Interviewer: The target is ureidoglycolate lyase from an unclassified Devosia, possibly just one domain of it: MQIEPITQDGLGDLALLLAAPDGQYRDLPQVVAHDDAPGHHGMAILCPQKIAEGPIQISTLERHPHSAQTFFAVSKTRWLVCLMPSQADGAPDIGEARCFVAGIGDAVCIHTNVWHAGLTVLDADARIAMMMWRSQSGEDGVVHTLETPLSFRL

The starting design is a 74-residue minibinder: SDEEKEELVEEAYKFFQRFLNMYMYQAKKQLKKKSEKDGEDDEELEERIERLAENFEEMIEQFEEIMEEELEED

Predicted structure:
């Protein structure tokens, strides 16, 4: 499958692209979306290592039932957003999976309950900021492991 | 070069500030809407806003530490 340049049209209903020129982010309530569960807004800085040589393969997917999740790079790197809708039974719709390449200055807010892969960075070890609602229960992750990995090409 | 590194860090910081300002605005607005729906009094709302501000202060501190680390790398 082909990796695409990130665009709002490509992301559709799965995520919001927050391209960050001199633009503004006013009136974007989706970025703070969460259910009524008690919790607080939080941030983490993730430090993924540069992907190993070879095909980009994805076996583990996750979704967050209680919160939207926003990522943006703090280091100069290309990074990947792989995501897909759910089937009627809630499992990932792998036939609709898409993978996008983003860069510094892009923020991506993945909507609540959208299946997505973990962070992949292409050029160098990097720092990626992540912001989301932290449920007080601590349970906000549903994981799905694919029997056959998704494979993407640049 | 050290100059290119400083420019990238400064640009990331400006991006983070714009994003965080929007995020905080939306979070506060969401909190006020929920307070109105739940019929909270002004003291309850003020407590929630205060906790929100503490959250954001922690986020700002984390981000500032990372930006300092980026500048200190050889």
């Amino acid at each position: 499958m082909q990796i695409e340049p990130i665009t709002q049209d490509g992301l559709g209903d799965l995520a919001l692209l927050l391209a960050a020129p001199d633009g503004q982010y006013r009136d974007l309530p989706q970025v703070v979306a969460h259910d009524d569960a008690p919790g607080h807004h939080g941030m983490a800085i993730l430090c993924p290592q540069k992907i190993a040589e070879g095909p980009i393969q994805i076996s583990t997917l996750e979704r967050h039932p209680h919160s939207a999740q926003t990522f943006f790079a703090v280091s100069k790197t290309r990074w990947l957003v792989c995501l897909m809708p759910s089937q009627a039974d809630g499992a990932p719709d792998i036939g609709e999976a898409r993978c996008f390449v983003a860069g510094i200055g892009d923020a991506v807010c993945i909507h609540t309950n959208v299946w997505h892969a973990g962070l992949t960075v292409l050029d160098a070890d990097a720092r990626i900021a992540m912001m989301m609602w932290r449920s007080q229960s601590g349970e906000d992750g549903v994981v799905h492991t694919l029997e056959t990995p998704l494979s993407f090409r640049l | 070069s050290d100059e290119e590194k400083e420019e990238l860090v400064e640009e990331a910081y400006k991006f983070f500030q714009r994003f965080l300002n929007m995020y905080m605005y939306q979070a506060k607005k969401q909190l006020k809407k929920k307070s109105e729906k739940d019929g909270e009094d002004d003291e309850e709302l003020e407590e929630r806003i205060e906790r929100l501000a503490e959250n954001f202060e922690e986020m700002i501190e984390q981000f500032e530490e990372i930006m300092e680390e980026e500048l200190e790398e050889d």

How does it sit?

Designer: On two helices. The first lays Phe15, Phe19, Met22 and Tyr23 across a largely nonpolar target surface that includes Tyr25, Val31, Phe72 and Met131. The second covers the target's Met43, Ile45 and Val74, and its Glu69 pairs with target Arg127. Structures and outcomes here are all computed, so a prediction rather than an assay settles each comparison.

Interviewer: Call the best design so far the parent. What does I66A do? The binder's Ile66 rests against target Ile45, Val74 and Arg127.

Designer: It scores above the start and becomes the parent. Ala66 keeps Ile45 and Val74 but loses Arg127, while binder Leu8 reaches target Ile104. A smaller side chain may let the helices settle better.

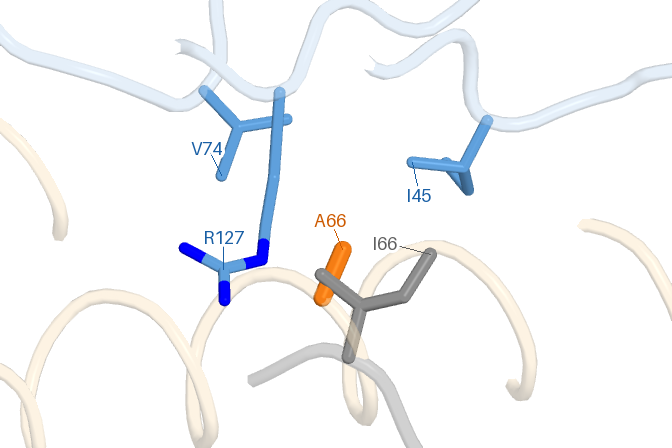
I66A beside target Ile45, Val74 and Arg127, with the old side chain gray, the new one orange and target residues blue. Only one of the repeated predictions is pictured each time, with dashes for its possible hydrogen bonds; the text counts only contacts that most of the models share.

Interviewer: And L52Y+E70R? Leu52 grazes target His41, while Glu70 contacts target Val74, hydrogen-bonds to Ser75 and forms a salt bridge with Arg127.

Designer: The pair ranks lower. Tyr52 leans on His41, but Arg70 gives up those polar links and brings positive charge near target Lys76. Repulsion is plausible, though either mutation could be responsible.

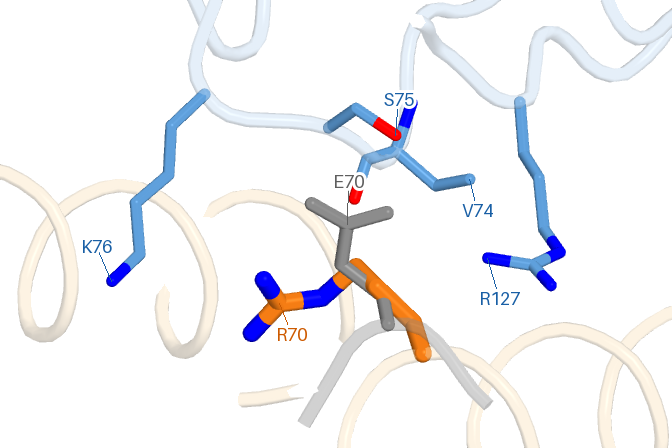
E70R with target Val74, Ser75, Lys76 and Arg127.

Interviewer: What about E70L, which also removes the links to target Ser75 and Arg127?

Designer: It is predicted to be neutral, so the parent stays. Leu70 simply lies against Arg127, suggesting that this salt bridge is dispensable.

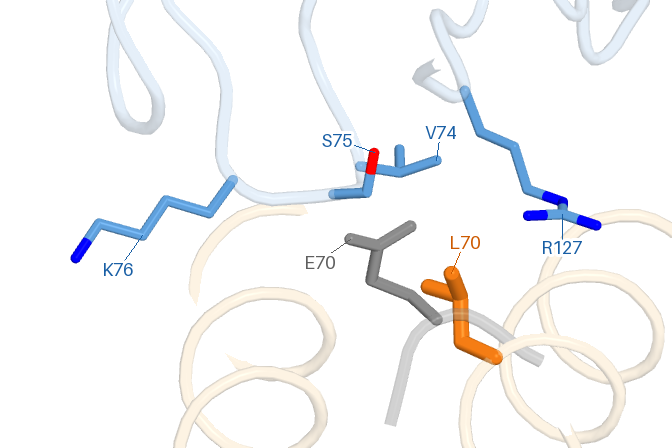
E70L with target Val74, Ser75, Lys76 and Arg127.

Interviewer: Take F19Y+Y23S. Phe19 sits among target Leu18, Tyr25, Val31, Thr70, Phe72 and Met131. Tyr23 covers target Val31, Val32, His41 and Met131, and hydrogen-bonds to that histidine.

Designer: A large predicted loss. Tyr19 gains a hydrogen bond to Thr70 but leaves Tyr25, Val31 and Phe72, and Ser23 only brushes Val31. Lost nonpolar packing probably matters, though the blame can't be divided.

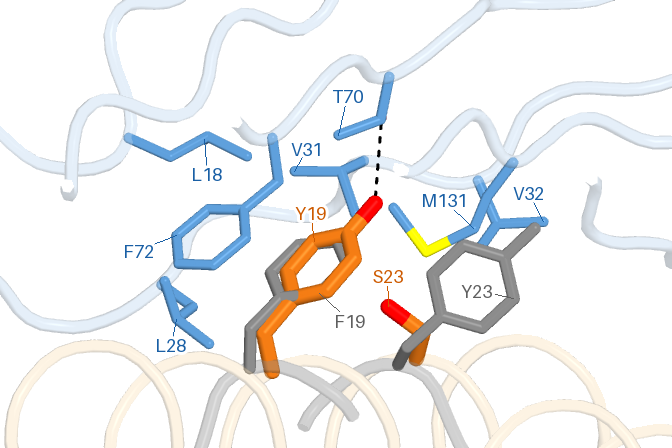
F19Y+Y23S amid target Leu18, Val31, Thr70, Phe72 and Met131.

Interviewer: Suppose only that tyrosine, with its four target neighbors, changes: Y23N.

Designer: The calculation disfavors it. Asn23 touches target Val31 and bonds to its backbone, but seems too short to reach Val32, His41 and Met131 as the ring does.

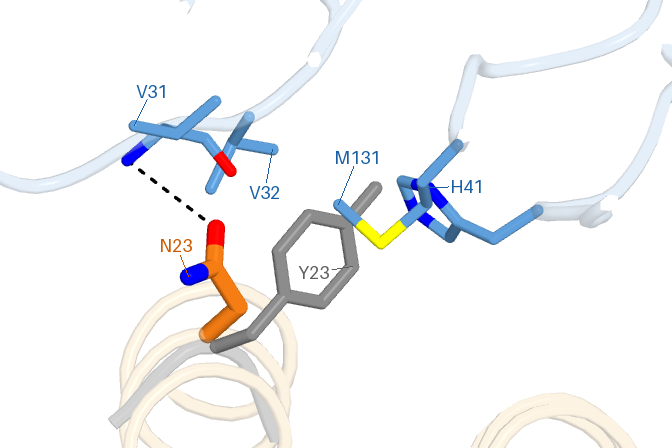
Y23N with target Val31, Val32, His41 and Met131.

Interviewer: How does F63M fare? Phe63, in the second helix, meets target Val74 and Ala129.

Designer: It scores level with the parent and isn't kept. Met63 retains both contacts and adds target Ile45, so a flexible nonpolar chain apparently serves as well as a ring.

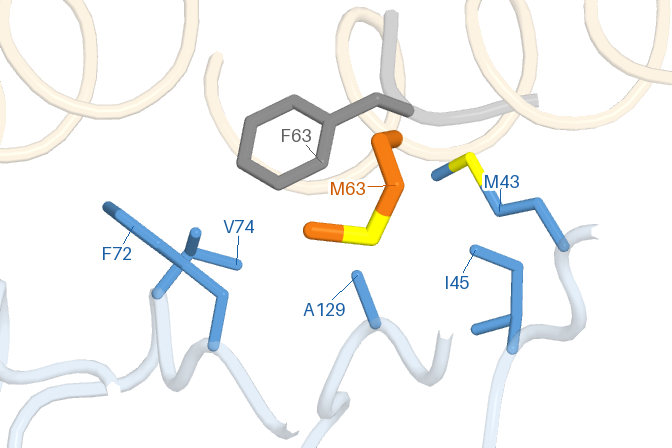
F63M near target Ile45, Val74 and Ala129.

Interviewer: Now Q30F+E70A. Gln30 hydrogen-bonds to target His34 and the Val32 backbone, and Glu70 still holds target Ser75 and Arg127.

Designer: The ranking is essentially unchanged. Phe30 lies against Val32 and His34, while Ala70 scarcely reaches Arg127. Packing may compensate for the lost polar bonds, or they may contribute little.

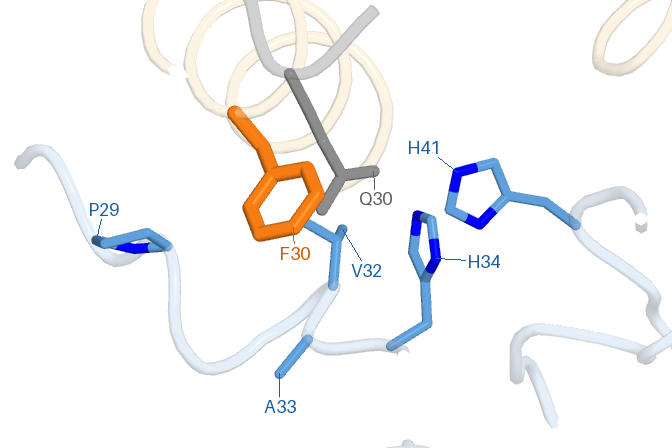
Q30F near target Val32, Ala33 and His34.

Interviewer: And M22I? Met22 nestles against target Tyr25, Leu28 and Val31.

Designer: That variant ties with the parent. Ile22 keeps Tyr25 and Leu28, and binder Gln26 picks up Val31, perhaps offsetting the isoleucine's shorter reach.

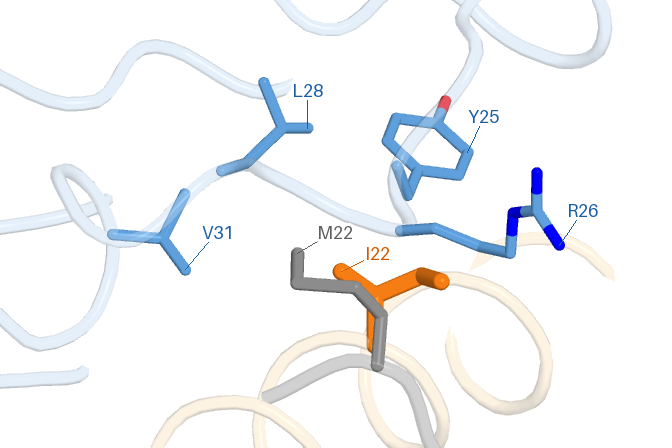
M22I with target Tyr25, Leu28 and Val31.

Interviewer: What happens with A12Q+N55E? Ala12 touches target Ile104, and Asn55 skims target His40 and His41.

Designer: The calculation favors the pair, and both carry forward. Gln12 hydrogen-bonds to the backbone of target Ala73, Ile104 and Asp106, and lies against Ile104 and Gly105. Glu55 still only skims the histidines. A glutamine amide suits exposed backbone, making it the likelier contributor, but neither mutation is tested alone.

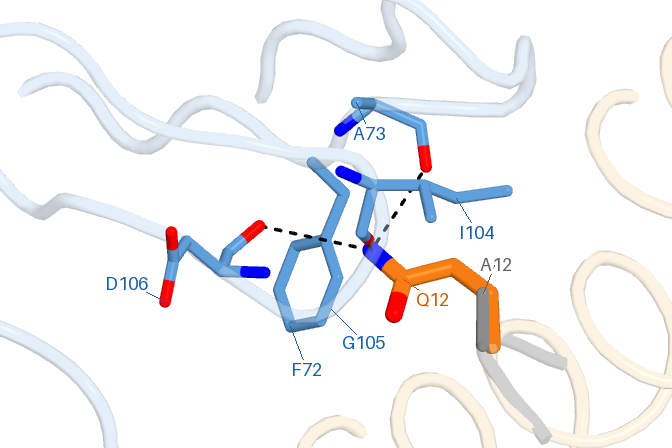
A12Q with target Ala73, Ile104, Gly105 and Asp106.

Interviewer: Consider A27P. Ala27, in the first helix, makes faint contact with target Val32 and His41.

Designer: It ranks far below the parent. Pro27 presses on both residues, yet binder Gln12 loses its bonds to target Ile104 and Asp106. Proline lacks the backbone hydrogen that helices rely on, so distortion may spread along the helix.

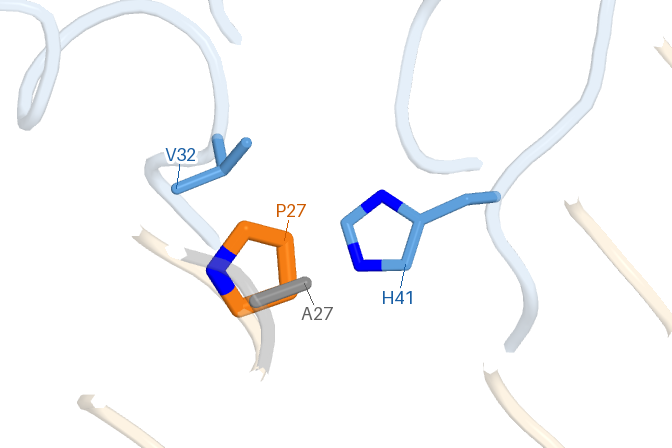
A27P beside target Val32 and His41.

Interviewer: How about L52G+A66N? Leu52 is at the fringe of target His41, and Ala66 sits on target Ile45 and Val74.

Designer: They are predicted to be strongly deleterious. Gly52 remains marginal, Asn66 trades its nonpolar partners for target Arg127, and binder Gln12 loses two backbone bonds. Glycine could loosen the helix, or asparagine could suit that greasy spot poorly.

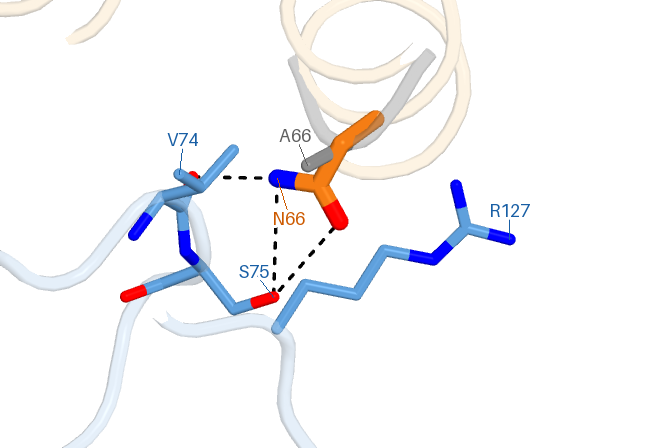
A66N near target Val74, Ser75 and Arg127, with the old binder laid onto the new pose.

Interviewer: Then R18W+E55D. Arg18 lightly touches target Pro21 and Tyr25, as Glu55 does target His40 and His41.

Designer: No real change in rank, so the parent stands. Trp18 spreads over the target loop from Leu18 to Pro21, and Asp55 meets His40. Binder Gln12 again loses two bonds, so gains and losses may cancel.

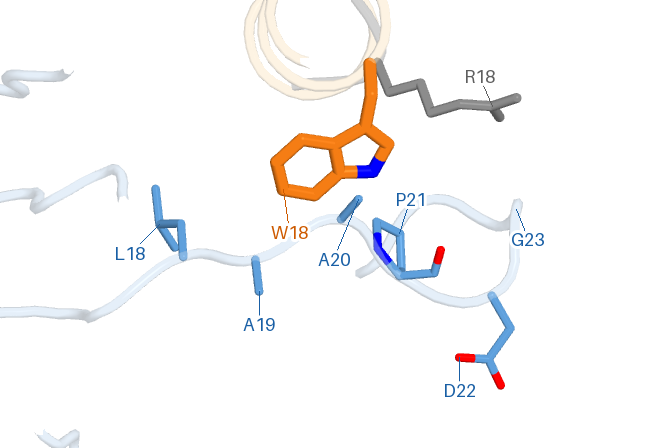
R18W along target Leu18, Ala19, Ala20 and Pro21.

Interviewer: What of F56L? Phe56 has no lasting contact with the target.

Designer: It is a predicted gain and joins the parent. Leu56 makes no steady contact either, so its own contacts offer no explanation. Elsewhere, binder Arg18 bonds to the backbone of target Pro21 and binder Leu52 settles on target His41, perhaps reflecting altered packing between the helices.

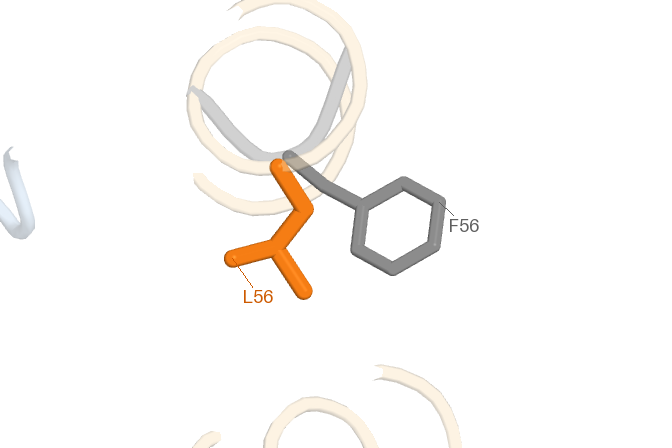
F56L, with no target residue close enough to draw.

Interviewer: And K5T+E73K? Lys5 has no regular partner on the target, while Glu73, in the binder's tail, pairs with target Arg127.

Designer: Together they score about the same as the parent and are set aside. Thr5 touches target Lys76. Lys73 bonds to the backbone of target Asp125 but sits near the like-charged Arg127.

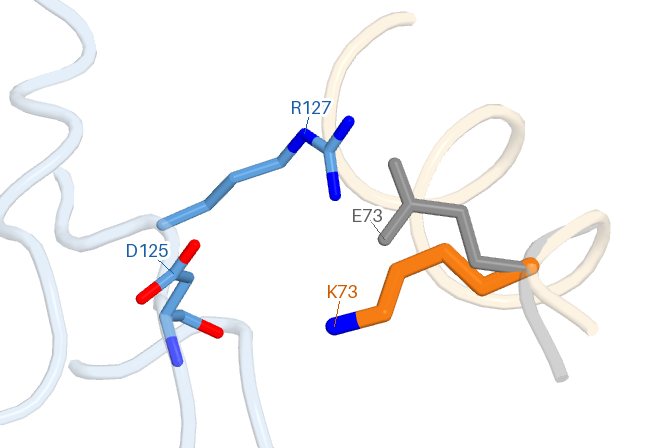
E73K with target Asp125 and Arg127.

Interviewer: What if E73K alone replaces that salt bridge to target Arg127?

Designer: It too comes out neutral, with the same backbone bond and nearby positive charge. So Thr5 is apparently not masking a penalty, and the tail seems tolerant of charge.

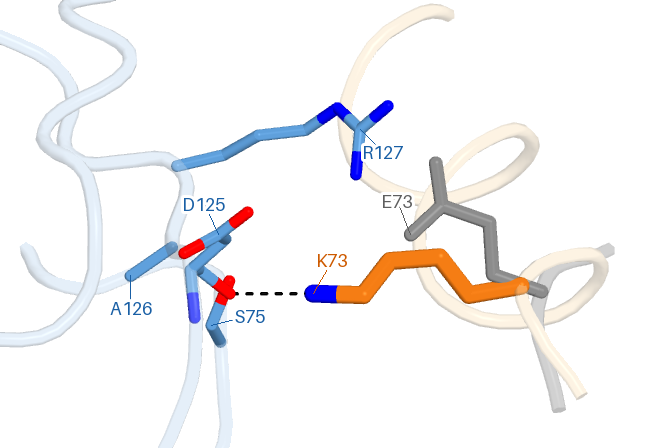
E73K near target Ser75, Asp125, Ala126 and Arg127.

Interviewer: How does Y23L compare? Tyr23 still spans target Val31, Val32, His41 and Met131, with its hydrogen bond to His41.

Designer: It scores below the parent. Leu23 keeps only Val32. With asparagine also disfavored, the site seems to need tyrosine's reach, its hydroxyl or both, beyond mere nonpolar character.

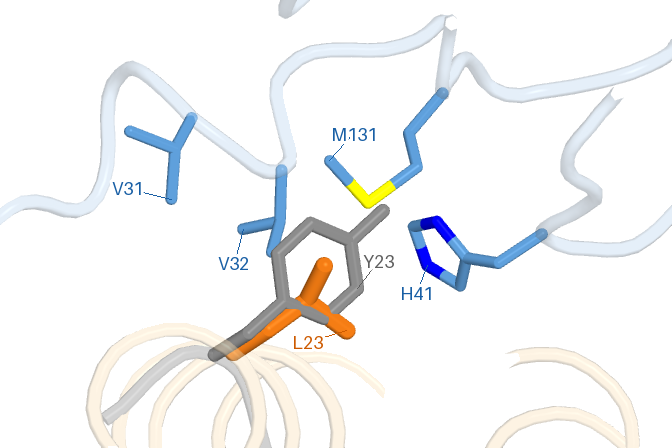
Y23L with target Val31, Val32, His41 and Met131.

Interviewer: And Q12Y+F16L? Gln12 bonds to the backbone of target Ala73, Ile104 and Asp106, and Phe16 contacts target Met43 and Phe72.

Designer: The variant ranks much lower. Tyr12 keeps only the Ala73 bond, Leu16 loses Met43, and binder Leu8 and Val9 come off target Ile104. A bulky ring may unseat this end of the helix, though the smaller leucine could share the blame.

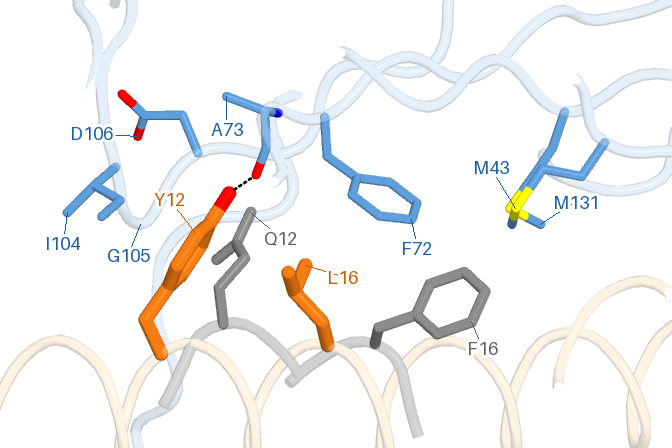
Q12Y+F16L with target Met43, Phe72, Ala73, Ile104 and Asp106.

Interviewer: Where does that leave the design?

Designer: The best carries A12Q+N55E+F56L+I66A and ranks far above the start, with a confidently predicted interface. Its sequence is: SDEEKEELVEEQYKFFQRFLNMYMYQAKKQLKKKSEKDGEDDEELEERIERLAEELEEMIEQFEEAMEEELEED

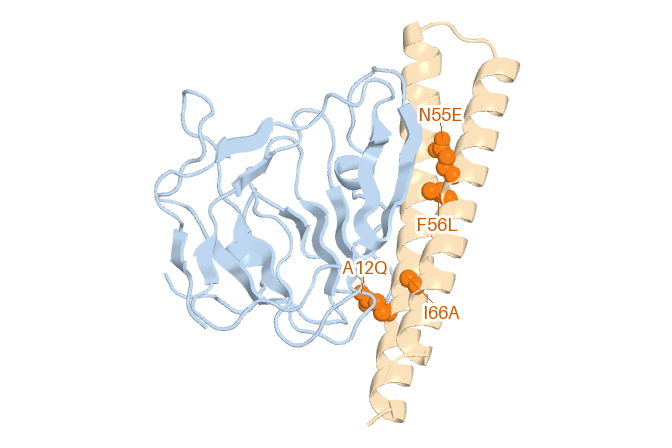
The final complex, with the target pale blue, the binder pale orange and side chains that differ from the start as orange spheres.

Interviewer: So what does this target want from a binder?

Designer: The predictions favor an aromatic face on the first helix. The binder's Phe15, Phe16 and Phe19 gather around target Phe72, and Tyr23, the best-supported choice, bridges target Val31, Val32, His41 and Met131. Gln12 appears to suit the backbone around target Ile104, although it arrives together with Glu55. On the second helix, they favor a small alanine at 66 against target Ile45 and Val74, and leucine over phenylalanine at 56.

Binder positions 22 and 63 tolerate the nonpolar swaps tried, and the salt bridges from 70 and 73 look individually optional. The calculation argues against shorter side chains at 23 and proline at 27. It also disfavors L52Y+E70R and, more strongly, F19Y+Y23S, L52G+A66N and Q12Y+F16L, though those warnings apply to the pairs as tested.